Biochemist: The target is a DUF1127 domain-containing protein from Paracoccaceae: MRERLQSVFARWRSLKEIEALSERDLSDIGLSRAEVIDFVQMPVDSPRRLAAMAEIFGLTEAELRAEHEAYLDLLRNCGHCGARRACSETLAHADQARPADCGFCPNAAEYAARAALKAQAAR

The starting binder is a nanobody, numbered sequentially along its chain: QVQLVESGGGLVQPGRSLRLSCAASGYISSDNSAAWYRQAPGKQRELVASIWHGDYELYADSVKGRFTISRDNGKNTVYLQMNSLKPEDTAVYYCNVGRSEYWGQGTQVTVSS

Here is the predicted structure of the unmutated complex.
Amino acid sequence: MRERLQSVFARWRSLKEIEALSERDLSDIGLSRAEVIDFVQMPVDSPRRLAAMAEIFGLTEAELRAEHEAYLDLLRNCGHCGARRACSETLAHADQARPADCGFCPNAAEYAARAALKAQAAR
Amino acid sequence: QVQLVESGGGLVQPGRSLRLSCAASGYISSDNSAAWYRQAPGKQRELVASIWHGDYELYADSVKGRFTISRDNGKNTVYLQMNSLKPEDTAVYYCNVGRSEYWGQGTQVTVSS
């Protein structure tokens, strides 16, 4: 699933290509045609931004991807985010960024909750 | 802009229940995580429970099975139902919705035999 989703972002960038997908192609990806359209219309770097933002909170991409449906919802929030400039400015200085600086991010509270739980479990 | 008011705390005996409420003055989208944190004197603040999209609930291990988070988006309110309370649940409880940087005054929960 994860590799096939990344392949969708890398390969299917036009509505013509999406409309040409067979029912077997969609079944192999695990998405409806409408879901494929939604994801490929996102900025192509949305998964990278998601992972980089989560890392500011102390989460790894692998941890986020472990809960597949929740990951897709995080990605949807990131892909439809209206604060891409603020995100880019924060990520340009990610080594200095703190969770408190990330209030613009629609996923910030969820990252904070997951990071807090992770830290508590490691104690 | 958004103000959060926690209520429902109190002094109770072990084994009893309390229901905490967090009223928000601004719009709260279900796309935003809502959470309860707590801090006991001399301890680090810890996550108690969070809810996102109404489907993704997280709980600290120490409260699983005893506490339930819920939200009513029509009332801009987040709840924490706390059952089978123990002395170690004694803390100030804070809610956080959609933002990680703002904390209200909280509501004191004291569980004492």

All structures and outcomes here are computed predictions, plausible but unconfirmed by experiment.

What does the binder swap S33N do?

Structural biologist: It is predicted to bind far worse. S33, in CDR1, rests against target A109 and E110 and hydrogen-bonds to E110. With asparagine, the binder cannot be placed reliably, perhaps because the larger side chain crowds this spot. The starting design remains the incumbent.

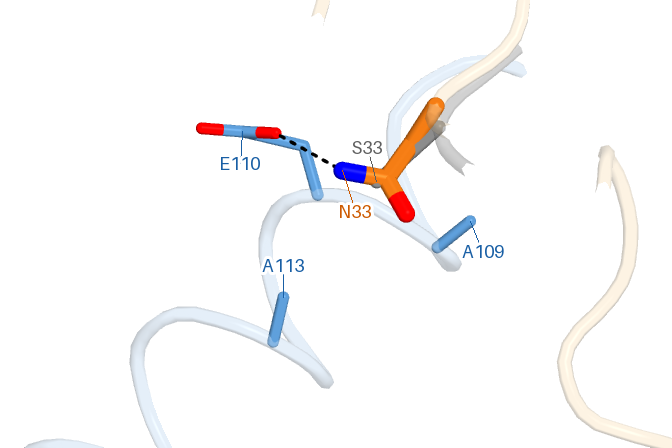
S33N beside target A109, E110 and A113, with the old side chain gray, the new one orange and target residues blue. Only one of the repeated predictions is pictured each time, with dashes for its possible hydrogen bonds; the text follows the consensus of the predictions, so the two can differ.

Biochemist: What about S33A/Y56G?

Structural biologist: This mutant is expected to be a much weaker binder, with no dependable binding position. It removes the serine hydroxyl and the CDR2 tyrosine, which lies against target E69, A70 and D73 and hydrogen-bonds to D73 and the E69 backbone. The two effects cannot be separated here.

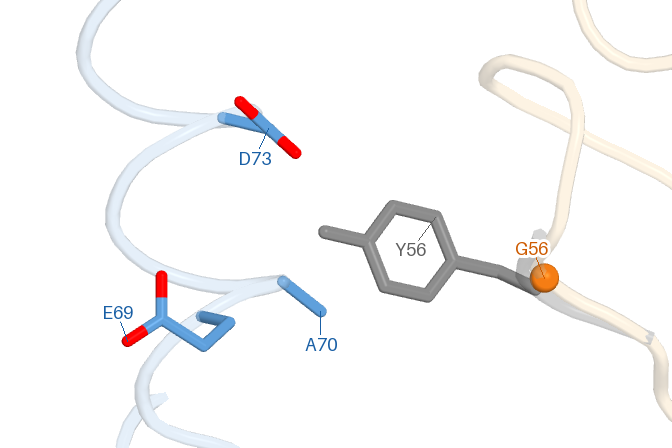
Y56G laid onto the earlier design's pose, near target E69, A70 and D73.

Biochemist: And S50N/W52R, both in CDR2?

Structural biologist: The pair is predicted to be very harmful. In the incumbent, S50 only grazes target A113, while W52 spreads its ring against target D73, L74 and E110. The mutant's placement is too uncertain to show what either new side chain does.

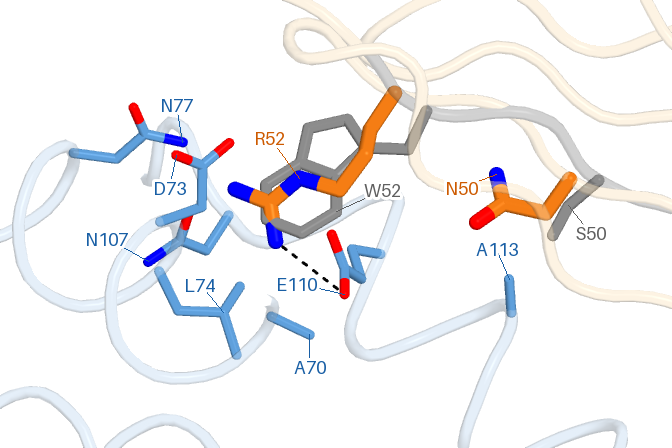
S50N/W52R with target A70, D73, L74, E110 and A113.

Biochemist: How does S33W/E101I fare?

Structural biologist: It is predicted to bind far worse, and no convincing complex emerges. Tryptophan may be too bulky for the serine's place beside target A109 and E110. Binder E101, in CDR3, only brushes target A100, but its swap could contribute too.

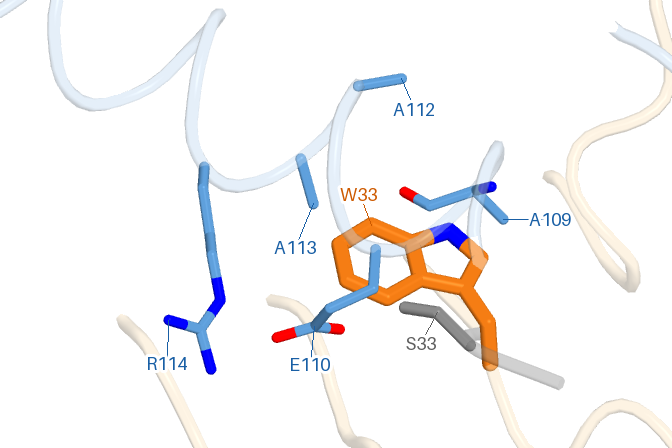
S33W laid onto the earlier design's pose, among target A109, E110, A112, A113 and R114.

Biochemist: What happens with S33N/R99T?

Structural biologist: Again we expect a much weaker binder, with no trustworthy placement. R99, in CDR3, has no consistent target contact in the incumbent. S33N is already very damaging alone, and R99T does not rescue it.

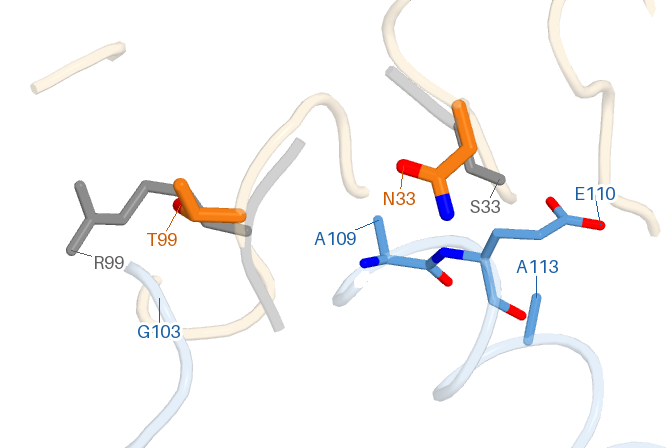
S33N/R99T laid onto the earlier design's pose, with target G103, A109, E110 and A113.

Biochemist: And S33G alone?

Structural biologist: That swap is predicted to be very harmful, leaving the complex ill-defined. Glycine has no side chain to set against target A109 and E110, and it may loosen the loop. Taken with asparagine, this suggests that the position needs a side chain, but a small one.

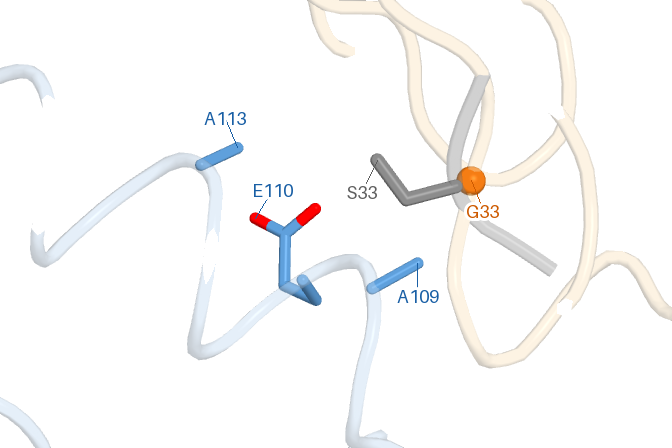
S33G laid onto the earlier design's pose, beside target A109, E110 and A113.

Biochemist: What does S50I/L58M give?

Structural biologist: A mutant predicted to bind far worse. In the incumbent's CDR2, L58 nestles against target R114 and L117, and S50 skims target A113. Reshaping both side chains might spoil that fit, but without a reliable placement the contacts cannot tell us.

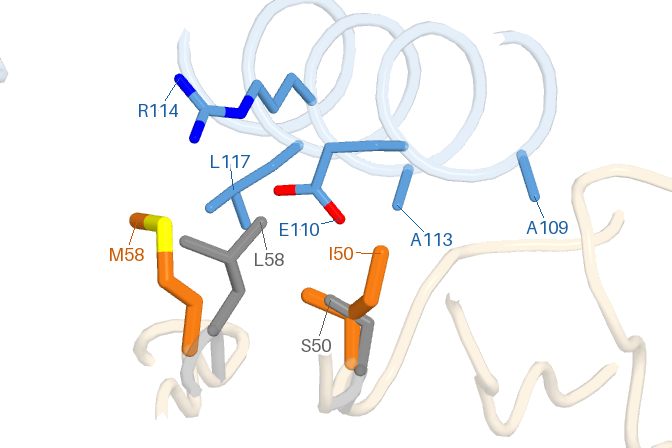
S50I/L58M laid onto the earlier design's pose, near target A113, R114 and L117.

Biochemist: How about W52R/Y56R?

Structural biologist: This one is predicted to bind better and becomes the incumbent. Where W52 lies against target D73, L74 and E110, R52 forms salt bridges with target E67 and E110, though it comes near the positive target R114. R56 keeps the tyrosine's contacts with target E69 and A70, including the backbone hydrogen bond, and makes a salt bridge with D73. Elsewhere, binder framework Y37 gains a hydrogen bond to the target A113 backbone, while binder S33 loses its bond to E110.

Matching positive charges to this acidic surface probably helps, although neither swap is isolated. W52R also appears in the poorly faring S50N/W52R, so the accompanying swap matters.

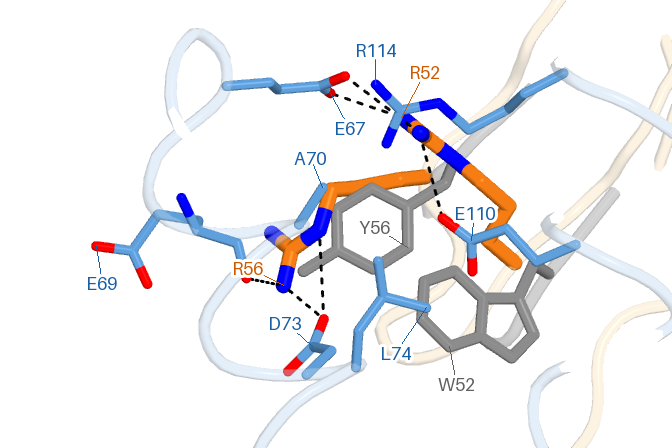
W52R/Y56R among target E67, E69, A70, D73, E110 and R114.

Biochemist: From there, what does R52K/S100V do?

Structural biologist: It is expected to be a weaker binder than the incumbent. K52 keeps the salt bridge to target E110 but lacks the one to E67, and binder Y37 loses its hydrogen bond. In CDR3, V100 settles against target A108, which serine only grazes. Arginine's broader charged group may span two carboxylates better, but the valine could share the blame.

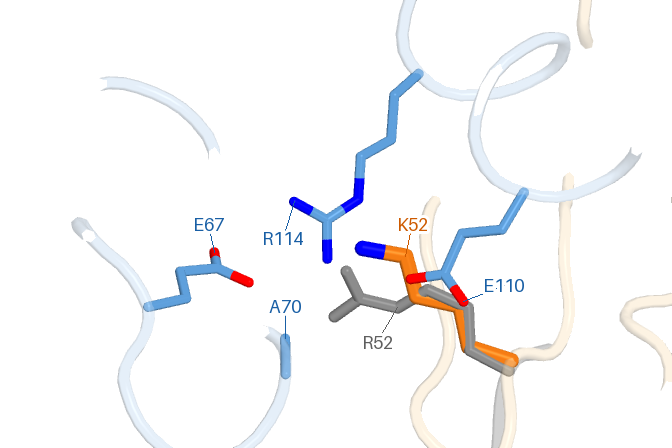
R52K with target E67, A70, E110 and R114.

Biochemist: And H53Y/Y59D?

Structural biologist: Together these CDR2 swaps are predicted to be very harmful. In the incumbent, H53 leans on target D73 and Y59 lightly touches target L117. The mutant has no credible docked arrangement, so the contacts leave the cause unexplained.

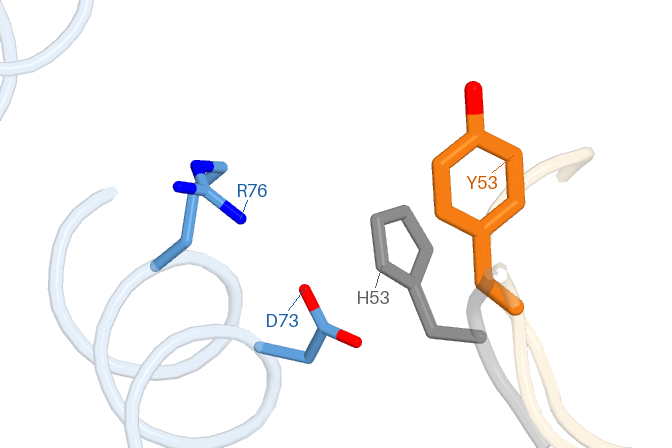
H53Y laid onto the earlier design's pose, beside target D73 and R76.

Biochemist: What comes of R56Y/R99L?

Structural biologist: It is predicted to bind worse. The restored Y56 touches target E67 and A70, without arginine's salt bridge to D73 or hydrogen bond to the E69 backbone. Binder R99 now lies against target G103 and F104 and bonds to the F104 backbone, whereas L99 meets target A108 instead. Binder Y37 also loses its hydrogen bond, and binder H53 its contact with D73. The lost charge pairing is one plausible cause among several.

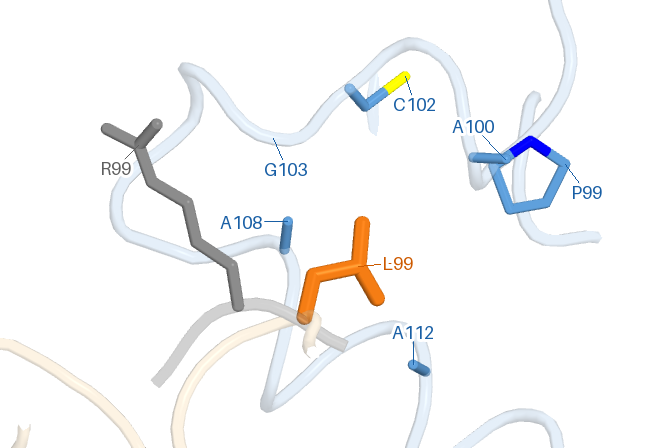
R99L with the old binder laid onto the new pose, near target P99, G103, A108 and A112.

Biochemist: What about D31N/H53R?

Structural biologist: This mutant is expected to be a stronger binder and takes over as the incumbent. H53 simply touches target D73, but R53 forms a salt bridge with it, hydrogen-bonds to target N77 and lies along target R76 despite their like charges. In CDR1, residue 31 bonds to N77 through its own backbone both before and after. The new contacts point to R53, though removing the aspartate's negative charge may also help.

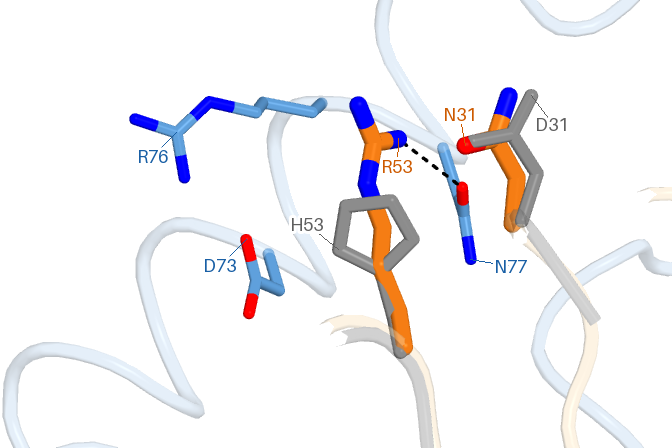
D31N/H53R with target D73, R76 and N77.

Biochemist: How does R56I/R99Y compare?

Structural biologist: It is predicted to bind worse. I56 still touches target D73 but gives up the salt bridge and the contacts with E69 and A70. Binder Y99 reaches well beyond arginine's contact with target G103, also meeting target F57, P99, C102, A108, A109 and A112 and bonding to the P99 backbone. Binder R52 picks up a salt bridge to D73, but binder N31 loses its bond to target N77, and binder S33 its hold on target E110, by now including a bond to that residue's backbone. The tyrosine's wider footprint apparently does not offset the losses.

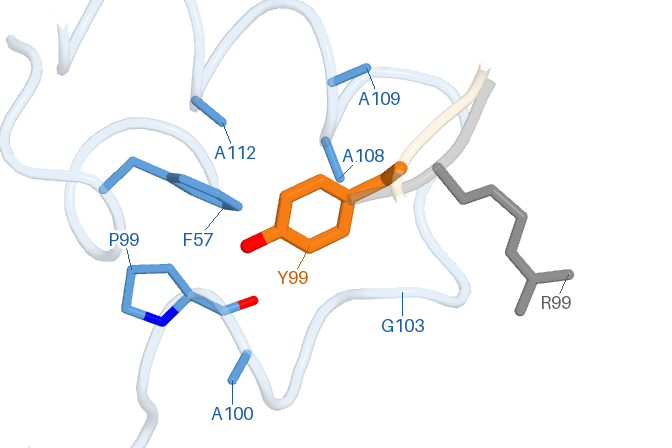
R99Y among target F57, P99, G103, A108, A109 and A112.

Biochemist: And R99G by itself?

Structural biologist: It is predicted to be harmless, with binding about the same, so the incumbent keeps R99. Glycine gives up the contact with target G103 and only brushes target A109. Binder S33 gains contact with A109 and loses its bond to the target E110 backbone. The arginine seems dispensable, which casts suspicion on position 56 in the two mutants that change both 56 and 99.

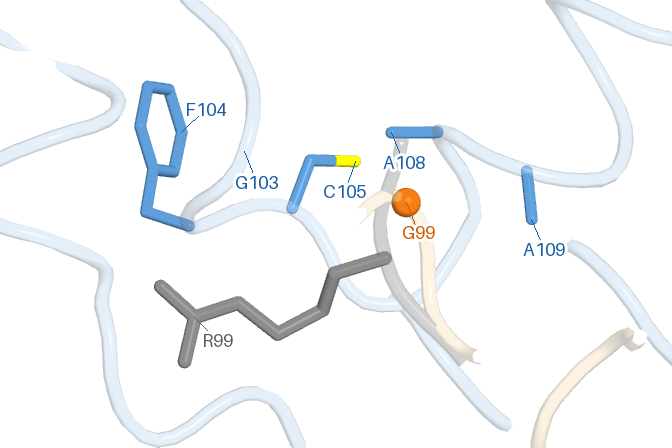
R99G near target G103, F104, C105, A108 and A109.

Biochemist: What does S50V/R53Y do?

Structural biologist: The pair is predicted to be harmful. V50 sits more firmly against target A113 than serine does, but Y53 merely touches target D73, without arginine's salt bridge or its contacts with R76 and N77. Binder framework E46 loses contact with target Q120, and the hydrogen bond from binder S33 shifts from the backbone of target E110 to its side chain. Losing R53 is the likelier cause, though it is not isolated here.

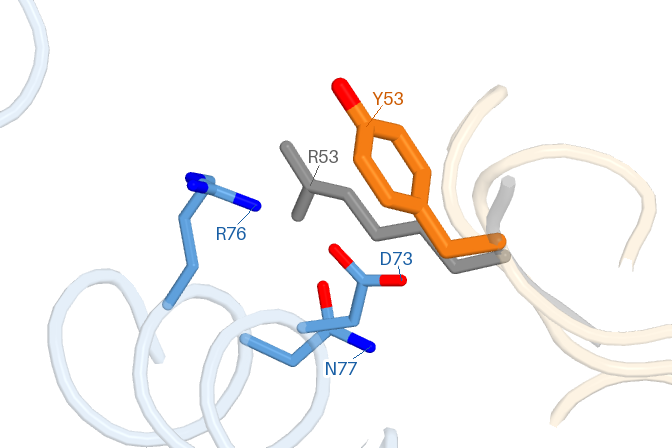
R53Y beside target D73, R76 and N77.

Biochemist: What about S33A alone?

Structural biologist: It is predicted to bind better, making it the new incumbent. Alanine gives up serine's hydrogen bond to the target E110 backbone but fits against both A109 and E110, while binder N32 gains a hydrogen bond to the target P106 backbone. A compact fit seems to matter more here than a hydroxyl. The poor result for S33A/Y56G may therefore reflect Y56G, or the different surroundings in the starting design.

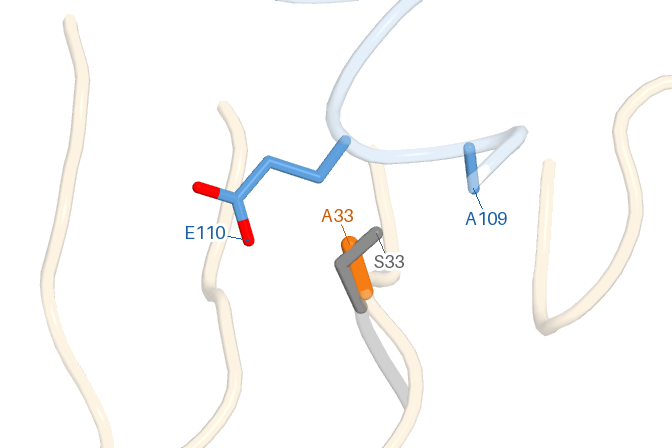
S33A beside target A109 and E110.

Biochemist: And R53N?

Structural biologist: We expect a weaker binder, so the incumbent stays. N53 touches target D73 but loses the salt bridge, the hydrogen bond to N77 and the contact with R76. Binder N32 also loses its bond to target P106. This single swap supports the idea that arginine's reach and charge both suit the position.

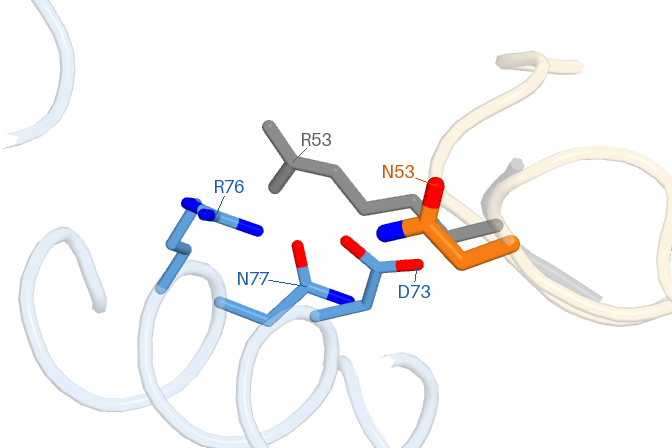
R53N with target D73, R76 and N77.

Biochemist: Which design comes out best overall?

Structural biologist: The one carrying D31N/S33A/W52R/H53R/Y56R. It is predicted to bind far better than the start, with a confidently modelled interface.

Its sequence is: QVQLVESGGGLVQPGRSLRLSCAASGYISSNNAAAWYRQAPGKQRELVASIRRGDRELYADSVKGRFTISRDNGKNTVYLQMNSLKPEDTAVYYCNVGRSEYWGQGTQVTVSS

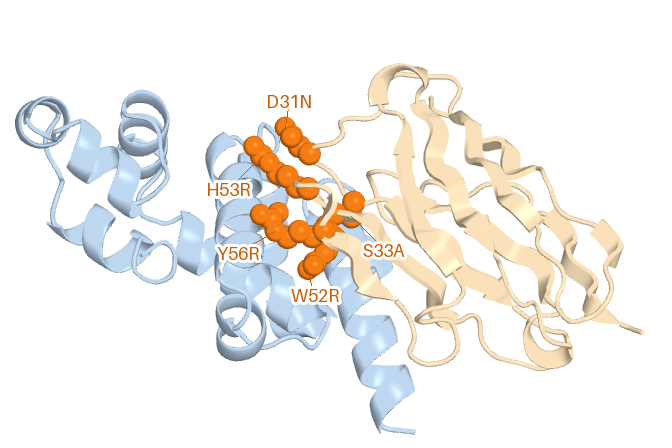
The whole final complex, with the target pale blue, the binder pale orange and side chains that differ from the start as orange spheres.

Biochemist: So what does this target want from a binder?

Structural biologist: The predictions favor long, positive side chains in CDR2, facing the target's acidic residues: R52 pairs with target E67 and E110, while R53 and R56 converge on target D73. In CDR1 they favor alanine at 33 against target A109 and E110, with N31 and N32 making backbone-mediated hydrogen bonds to target N77 and P106. Binder L47 and L58 supply nonpolar contact along target A113, R114 and L117, supported by framework Y37, E46 and Q44 at target A113, Q120 and R123, although those framework positions are untested.

They disfavor glycine or asparagine at binder position 33, and probably bulkier residues too, as well as replacing the CDR2 arginines, most clearly R53. Every mutant changing binder S50 fares worse, though always alongside another swap. Binder position 99 seems to contribute little, and extra contact there is not expected to make up for a lost CDR2 arginine.